Biochemist: The target is pyridoxal phosphate homeostasis protein from the Terrabacteria group, and its site poses a mixed problem. Oily patches sit beside charged side chains of both signs, with polar loops around them. A small helical binder has to cover the grease, answer the charges and leave few polar groups unpaired. Here are the two chains.
Target: MSIADQVKRIKQELQGQIIVAATKYVEADRIRELVSAGINDVGENRVQDLIRKQDQLSDLSLRWHFIGSLQSNKVKLIVNRIDFLHSLDRVSLAQAIQQYRENKPLDCFIEVHIAQESTKSGLPCEETSDFIRNLAEYDKIRVVGLMGMATLTNELDQIGGEFQCLLKLRDDIQARHWQHAPCQFLSMGMSNDYRIALEHGATHLRLGSVLFRNGG
Starting binder: SRFPDEEAFARWARDFLSHLFPPSSDDYKGASREALAAFKRYWETGDEDYLDEAYAAIRFYLQ

Predicted complex (target, then binder):
């Protein structure tokens, strides 16, 4: 099944949600196929891969998302190359963005830890609102939404409950009407759970393997 | 930890991945190999950074 067929099939399940194509295993030729199929949002996990692919594709008008963990010492390399960051989860990263971002604010999703696995990435849900409020002094950051990853499980009700918690947190923050944090969007749902994410208000899906590999 | 030993993690990881990828696929093989290696380091050292790495190895292939 071609990339165009996969994009068409997945888009039939959508009502205007954005596919952020996770392109970490593919090169410029496959990314050009995505663009021909109507995908204009590409996401990379690694700084040097983003730079290299962006340079190779400089003839195209793409929206570049950084969807991996971003080390503060690498911010300078890409902060003026990306349209969206999905992994803002700590003050040191915010400070690096503020220092090196030029011109308009960077659109950021705040990464929130919603899974049961004990990982270091993502803010606790209960600390997220205060973290976002404190970003008001960062005129190079605009909080456009929240990002989350569900528990690695086949228990669909658990996944749905975790996404619902992220949705509720997003609604609470959006209702604060902070000028620096419109917080409209939800980046959640990957190849294994995007259908459940759609049921719970996802606006941006991070899809890689389901686009490039099997007709699943 | 949610797993009492390396074998318990291995059984869970293989079962979870088999619902998503054929066992003969590069995705299944890559994800399982990387996660099991990281979990082994976690089990030998008690360093929870390796447990995080084991979960991250699986999530990397799910994107």
């Amino acid at each position: 099944m071609s990339i165009a067929d996969q994009v068409k099939r997945i888009k039939q399940e959508l009502q205007g949600q954005i596919i952020v194509a996770a392109t970490k295993y593919v090169e410029a030729d496959r990314i050009r196929e995505l663009v021909s199929a109507g995908i204009n949002d590409v996401g990379e996990n690694r700084v040097q891969d983003l730079i290299r692919k962006q340079d190779q594709l400089s003839d195209l008008s793409l929206r570049w998302h950084f969807i991996g963990s971003l080390q503060s010492n690498k911010v300078k390399l890409i902060v003026n190359r990306i349209d969206f960051l999905h992994s803002l989860d700590r003050v040191s990263l915010a400070q690096a963005i503020q220092q090196y971002r030029e011109n308009k604010p960077l659109d950021c999703f705040i990464e929130v830890h919603i899974a049961q696995e004990s990982t270091k990435s993502g803010l606790p849900c209960e600390e997220t609102s205060d973290f976002i409020r404190n970003l008001a002094e960062y005129d190079k950051i605009r909080v456009v939404g929240l990002m989350g990853m569900a528990t690695l499980t086949n228990e669909l009700d658990q996944i749905g409950g975790e996404f619902q918690c992220l949705l509720k947190l997003r609604d609470d923050i959006q209702a604060r009407h902070w000028q620096h944090a419109p917080c409209q969007f939800l980046s959640m749902g990957m190849s294994n759970d995007y259908r459940i994410a759609l049921e719970h208000g996802a606006t941006h899906l991070r899809l890689g393997s389901v686009l490039f590999r099997n007709g699943g | 930890s949610r797993f009492p030993d390396e074998e318990a993690f291995a059984r869970w990881a293989r079962d979870f991945l088999s619902h998503l990828f054929p066992p003969s696929s590069d995705d299944y093989k890559g994800a399982s190999r990387e996660a099991l290696a990281a979990f082994k380091r976690y089990w030998e050292t008690g360093d929870e950074d390796y447990l995080d790495e084991a979960y991250a190895a699986i999530r990397f292939y799910l994107q």

Structural biologist: One caution first: the structures and the verdicts alike are a prediction model's reading of the interface, not laboratory measurements. In the starting model, the binder's helices 1 and 3 do most of the work. Helix 1 lies over the target's Leu152 to Asn154, and helix 3 runs from Lys120 past Glu117 to the loops around Lys24 and Ser191.

Biochemist: The first step combines His19Lys on helix 1, Arg59Tyr on helix 3 and Gln63Ala at the C-terminus. Does the trio render the binder less effective at binding the target?

Structural biologist: Yes, far less effective, by prediction, so the starting design remains the incumbent. The model no longer places the binder with confidence, so there are no new contacts to read. Before, His19 hydrogen-bonds to the target's Asn154, Arg59 forms a salt bridge with Glu117, and Gln63 hydrogen-bonds to Asn45. Tyr59 cannot supply Arg59's positive charge, which may contribute, but the three mutations can't be separated.

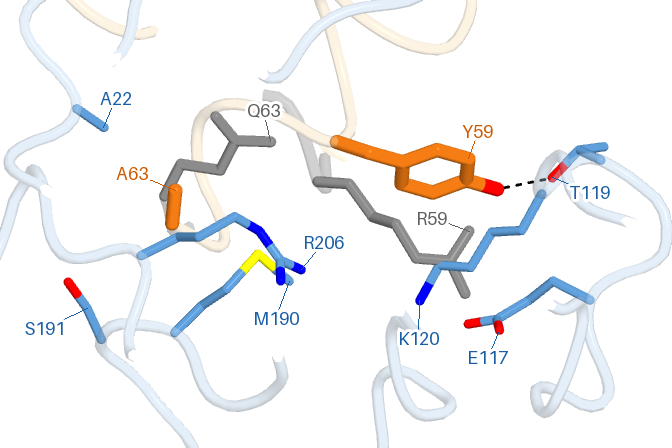
Close-up of Gln63Ala and Arg59Tyr, with the old side chains gray, the new ones orange and target residues such as Glu117, Lys120 and Met190 blue. Throughout, dashed lines are the polar contacts of just the one model drawn; the text goes by what most predictions agree on, which may be fewer bonds.

Biochemist: Next, again on the starting design, come Asp15Asn and Phe16Met on helix 1, with Gln63Tyr at the C-terminus. Should this variant be considered a downgrade from the incumbent?

Structural biologist: Yes, a steep downgrade in the predictions, and the incumbent stays. The binding pose becomes unreliable. Phe16 had covered the target's Leu152, Thr153 and Asn154, while Asp15 only grazed Asn154. Gln63 had bonded to Asn45 and rested on Met190. Methionine lacks phenylalanine's flat ring, and tyrosine is much bulkier than glutamine; either could matter, and nothing here tells them apart.

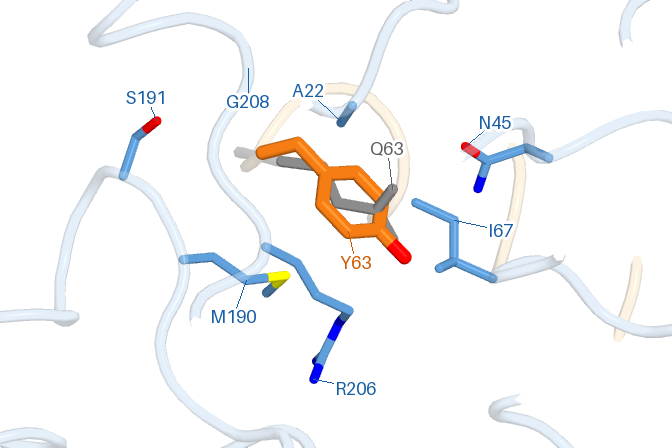
Close-up of Gln63Tyr beside the target's Asn45, Met190 and Gly208.

Biochemist: The third step pairs Asp15Gln on helix 1 with Phe60Gln near the end of helix 3. Could that boost the binder's hold on the target?

Structural biologist: No, the pair is predicted to weaken binding, and by a lot, so nothing carries forward. Phe60 had packed against the target's Lys24 and Tyr25, with its backbone hydrogen-bonded to Lys24. With both glutamines in place, no dependable interface is modelled. Putting a polar side chain where an aromatic one had packed is a plausible cause, though Asp15Gln came along with it.

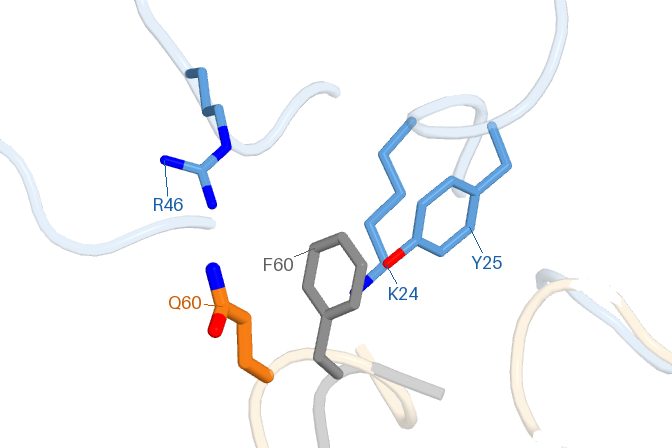
Close-up of Phe60Gln with the target's Lys24 and Tyr25.

Biochemist: Now a single mutation near the end of helix 3: Leu62Phe. What does it do to the binder's affinity for the target?

Structural biologist: It lowers it sharply, according to the model, and the starting design is still the incumbent. Leu62 had packed against the target's Asn192 while its backbone hydrogen-bonded to Ser191. The phenylalanine version has no trustworthy pose. Since this mutation is alone, the loss belongs to it; the larger ring probably doesn't fit where leucine did.

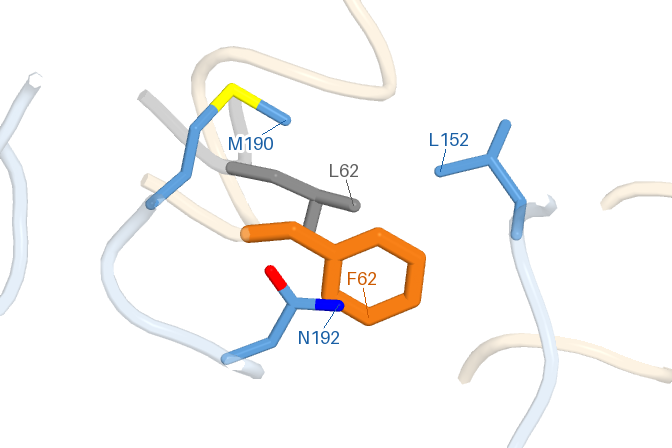
Close-up of Leu62Phe with the target's Leu152, Met190 and Asn192.

Biochemist: The next step joins Glu44Arg on helix 2 with Gln63Leu at the C-terminus. Is the pair harmful or helpful to the complex?

Structural biologist: Helpful, in the model's estimate, and both mutations enter the incumbent. Residue 44 has no steady target contact before or after. At 63, the side chain's bond to Asn45 disappears, but leucine still packs on the target's Met190, and its backbone now bonds to Ser191 as well as Ser209. A nonpolar side chain suits Met190, which may explain the gain, although the pair was never split.

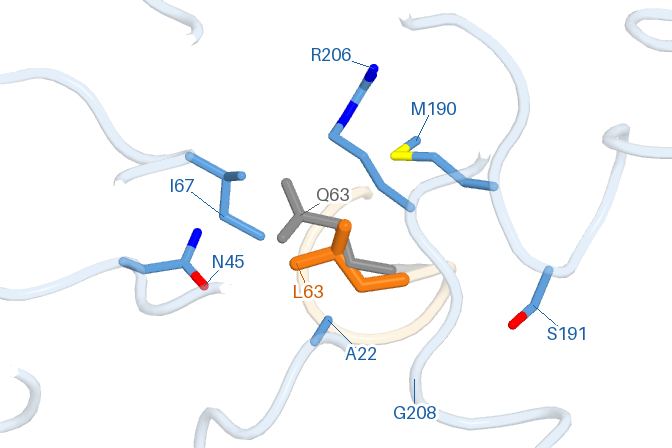
Close-up of Gln63Leu with the target's Asn45, Met190, Ser191 and Gly208.

Biochemist: On that new incumbent, helix 1 gets Leu20His. Does this render the binder less effective?

Structural biologist: No, more effective, the predictions say, so His20 is kept. Leu20 had only packed against the target's Asn192. His20 keeps that contact and adds a hydrogen bond to Asn154. The likely benefit is that histidine can pair with a polar neighbor where leucine can't.

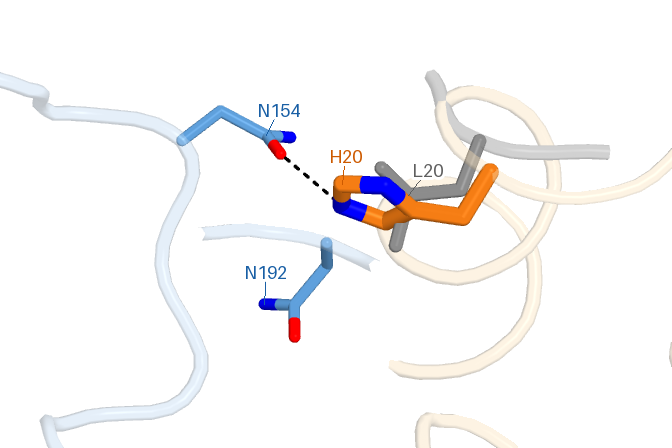
Close-up of Leu20His with the target's Asn154 and Asn192.

Biochemist: Just after helix 1, the next step makes Phe21Leu. Is that variant a downgrade from the incumbent?

Structural biologist: Yes, a downgrade by the model's reckoning, so Phe21 stays. The residue itself touches the target only lightly, at Ser209 before, and at Ser209 and Arg213 after. The larger changes are elsewhere: Asp27 loses its salt bridge with Arg213, and Phe60's backbone loses its bond to Lys24, while His20's backbone gains one to Arg213. Why so small a trim would shift those contacts isn't clear from the contacts themselves.

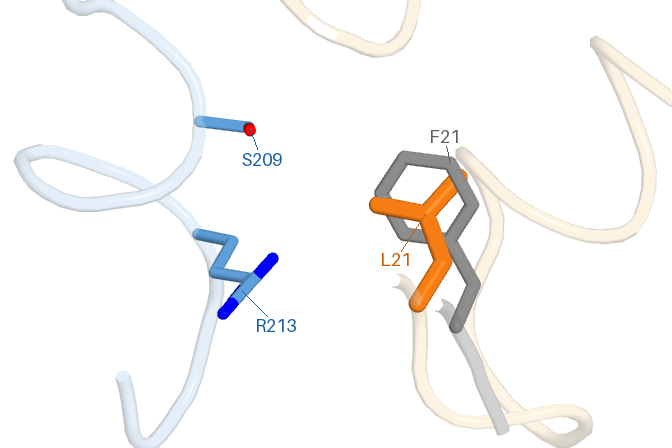
Close-up of Phe21Leu with the target's Ser209 and Arg213.

Biochemist: Then three at once: His20Phe on helix 1, Arg59Tyr on helix 3, and Leu63Gln, which restores the starting residue at the C-terminus. Could they boost binding?

Structural biologist: No, the model predicts much weaker binding, and the incumbent is unchanged. This time the modelled interface can be read. Phe20 keeps Asn192 but drops the bond to Asn154. Tyr59 still hydrogen-bonds to the target's Glu117, yet the salt bridge is gone. Gln63 regains Asn45 but loses leucine's packing on Ala22, Lys24 and Ile67. The lost charge pairing is one probable cost among three inseparable changes.

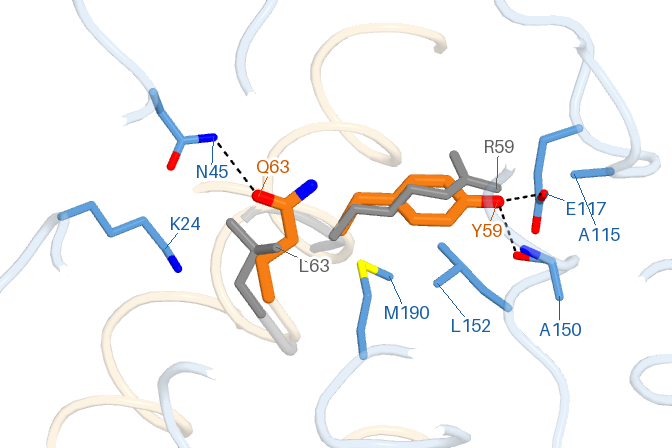
Close-up of Leu63Gln and Arg59Tyr with the target's Lys24, Asn45, Glu117 and Met190.

Biochemist: Another trio follows: Asp15Glu on helix 1, Gly30Arg on helix 2 and Tyr61Gly on helix 3. What does it do to affinity?

Structural biologist: It raises it, by prediction, and all three mutations join the incumbent. Residue 15 has no steady contact either way. Arg30 now packs against the target's Tyr25, which glycine, having no side chain, could not do. At 61, the backbone bond moves from Ser209 to Lys24, and Phe21 now packs on Ser209. The new Arg30 contact may help, but the credit can't be divided.

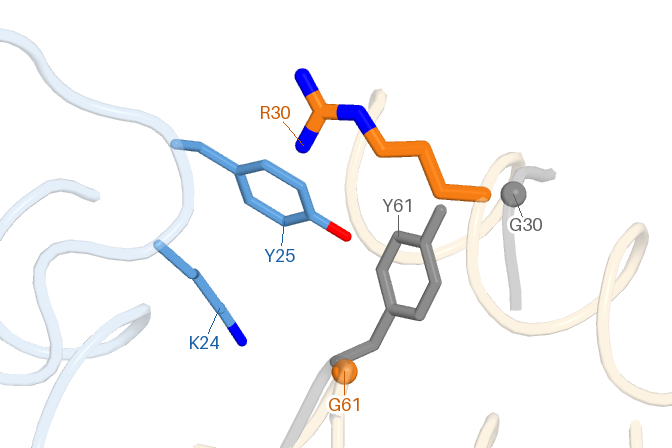
Close-up of Tyr61Gly and Gly30Arg with the target's Lys24 and Tyr25.

Biochemist: Back on helix 1, Phe16Ile is tried by itself. Harmful or helpful?

Structural biologist: Harmful, the model suggests, so Phe16 remains. Phenylalanine covers the target's Leu152, Thr153 and Asn154; isoleucine reaches only Thr153. His20 also loses its bond to Asn154, and Leu62's backbone its bond to Ser191, while Leu63 picks up Ala22. Isoleucine is smaller and has no ring, so it probably covers too little of this stretch.

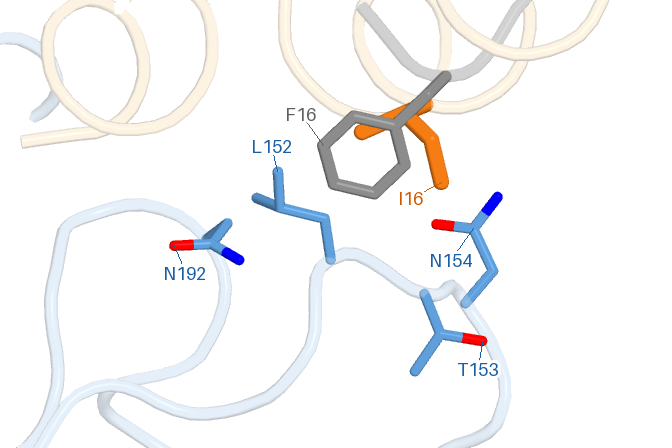
Close-up of Phe16Ile with the target's Leu152, Thr153 and Asn154.

Biochemist: The next step takes Tyr55Val and Arg59Lys on helix 3 together with Leu63Phe at the C-terminus. Is the binder less effective for it?

Structural biologist: Yes, much less effective in the predictions, and none of the three is kept. The incumbent's Tyr55 packs on the target's Glu117 and Leu152, Arg59 pairs with Glu117, and Leu63 lies against Lys24, Ile67 and Met190. The variant has no interface the model trusts. Lysine keeps the positive charge, so charge alone doesn't account for the result; valine's smaller size may cost contact at 55, but the trio hides the cause.

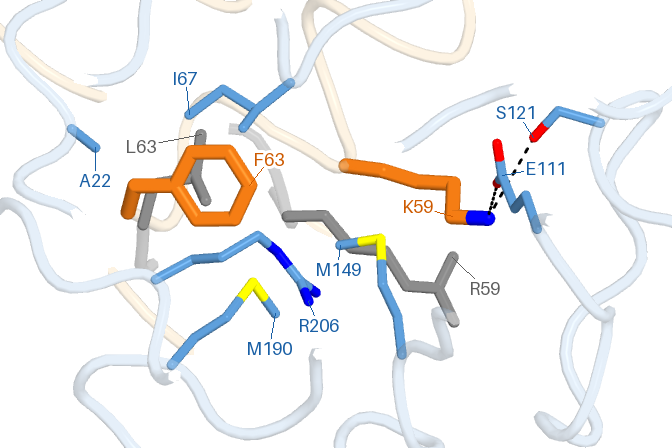
Close-up of Leu63Phe and Arg59Lys with the target's Ala22, Ile67, Met149 and Met190.

Biochemist: Phe60Trp comes next, alone on helix 3. A downgrade from the incumbent?

Structural biologist: Yes, a downgrade, if the model is right, so Phe60 stays. Tryptophan still packs on the target's Lys24 and Asn45 but loses Tyr25 and the backbone bond to Lys24. Next door, Leu63 gives up Ile67 and its own backbone bond to Lys24, gaining Ala22 and Gly208. Tryptophan's extra bulk is the likely culprit.

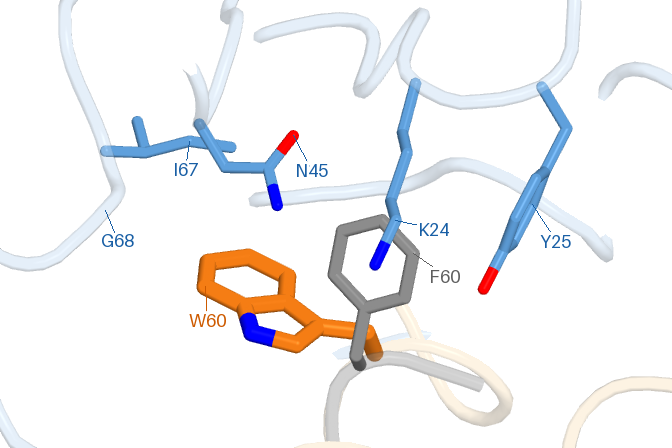
Close-up of Phe60Trp with the target's Lys24, Tyr25, Asn45 and Ile67.

Biochemist: Two more on helix 3: Arg59Met with Leu62Phe. Could they boost binding?

Structural biologist: No, binding is predicted to drop heavily, and the incumbent holds. Arg59's salt bridge to the target's Glu117 and Leu62's contact with Asn192 give way to a model without a settled pose. Methionine carries no charge to pair with Glu117, a reasonable suspect, but Leu62Phe had already failed alone on an earlier incumbent.

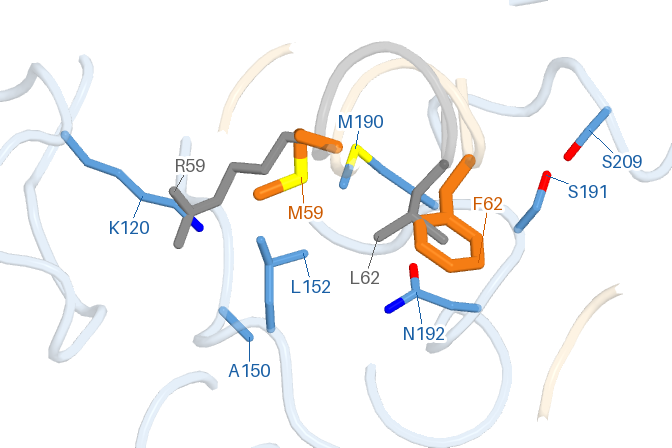
Close-up of Leu62Phe and Arg59Met with the target's Leu152, Met190, Ser191 and Asn192.

Biochemist: The following step pairs Phe60Tyr with Leu62Gln, again on helix 3. What happens to affinity?

Structural biologist: It falls steeply, by prediction, and neither mutation is adopted. Phe60 had packed on the target's Lys24, Tyr25 and Asn45, and Leu62 on Asn192; the variant offers no reliable contacts to compare. Both replacements add polarity to nonpolar side chains, which may be the problem, though their shares are unknown.

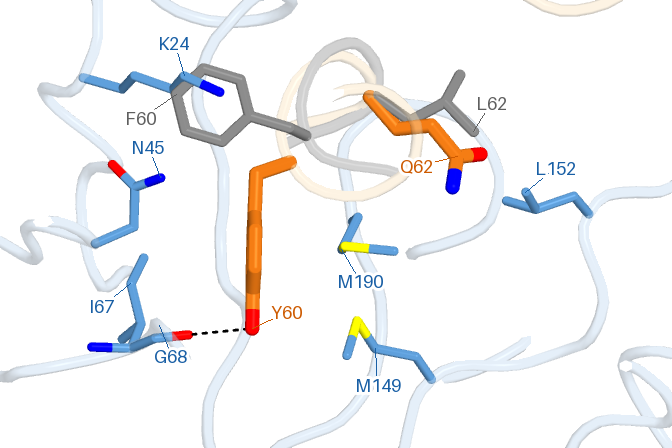
Close-up of Leu62Gln and Phe60Tyr with the target's Lys24, Asn45 and Met190.

Biochemist: Then Phe60Leu, alone. Harmful or helpful to the complex?

Structural biologist: Neither; the model calls it roughly neutral, and the incumbent keeps Phe60. Leucine loses the target's Tyr25 and Asn45 but still packs on Lys24 and keeps the backbone bond there, while Leu63's backbone gains one to Gly208. Leucine is nonpolar and no bulkier than phenylalanine, which probably lets it fit.

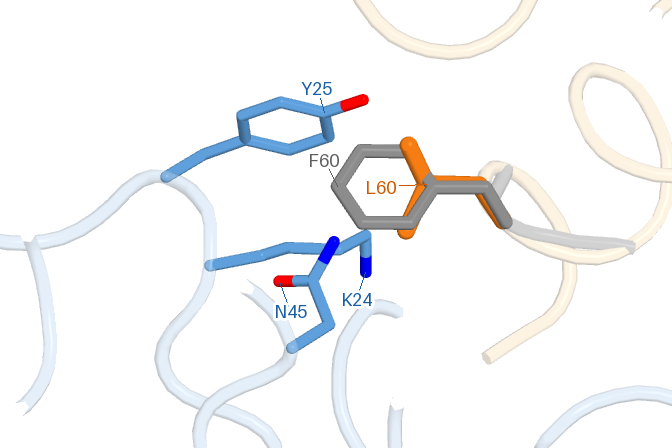
Close-up of Phe60Leu with the target's Lys24, Tyr25 and Asn45.

Biochemist: Another helix 3 pair: Asp49Asn with Leu62Arg. Does it render the binder less effective?

Structural biologist: Yes, far less effective, the model expects, so the incumbent stands. Asp49 had made a salt bridge with the target's Lys120, and Leu62 had packed on Asn192. With both changed, the predicted complex loses its definition. Asparagine can't replace aspartate's charge, and arginine puts a charge where leucine was nonpolar; either may be to blame.

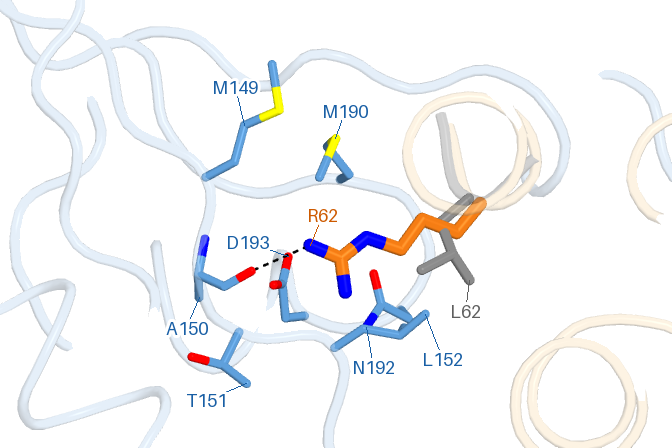
Close-up of Leu62Arg with the target's Leu152, Met190 and Asn192.

Biochemist: Which design is the overall best, then?

Structural biologist: The one carrying Asp15Glu, Leu20His, Gly30Arg, Glu44Arg, Tyr61Gly and Gln63Leu. It is predicted to be far better than the starting design, with a confidently modelled interface.
Final binder: SRFPDEEAFARWAREFLSHHFPPSSDDYKRASREALAAFKRYWRTGDEDYLDEAYAAIRFGLL

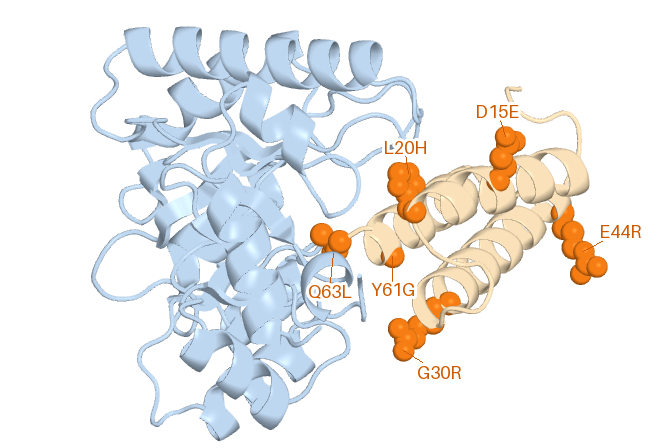
The whole final complex, with the target pale blue, the binder pale orange and the side chains that differ from the start shown as orange spheres.

Biochemist: What does this target want from a binder?

Structural biologist: On helix 1, the predictions favor an aromatic Phe16 over the target's Leu152 to Asn154, and a residue at 20 that can hydrogen-bond to Asn154, as histidine does. Phe21 is also worth keeping, though its contacts only partly say why.

On helix 3, they favor Leu62 most clearly: phenylalanine fails there alone, and glutamine and arginine fail in company. Position 60 wants a nonpolar side chain of moderate size. Phenylalanine and leucine come out about level, tryptophan is worse, and the polar or hydroxylated versions fail only alongside other mutations. Arg59, facing Glu117, is best left alone, since every set that replaces it does badly, even the one with lysine. Asp49, opposite Lys120, deserves the same caution, on thinner evidence.

At the C-terminus, leucine at 63 is the best choice seen, near Met190 and Ile67, though it was never tested apart from other changes. Arg30 against Tyr25 looks promising, with the same doubt. What to avoid, as the predictions have it, is extra bulk at 60 or 62, polar groups in place of packed nonpolar ones, and the loss of a charge that already has a partner.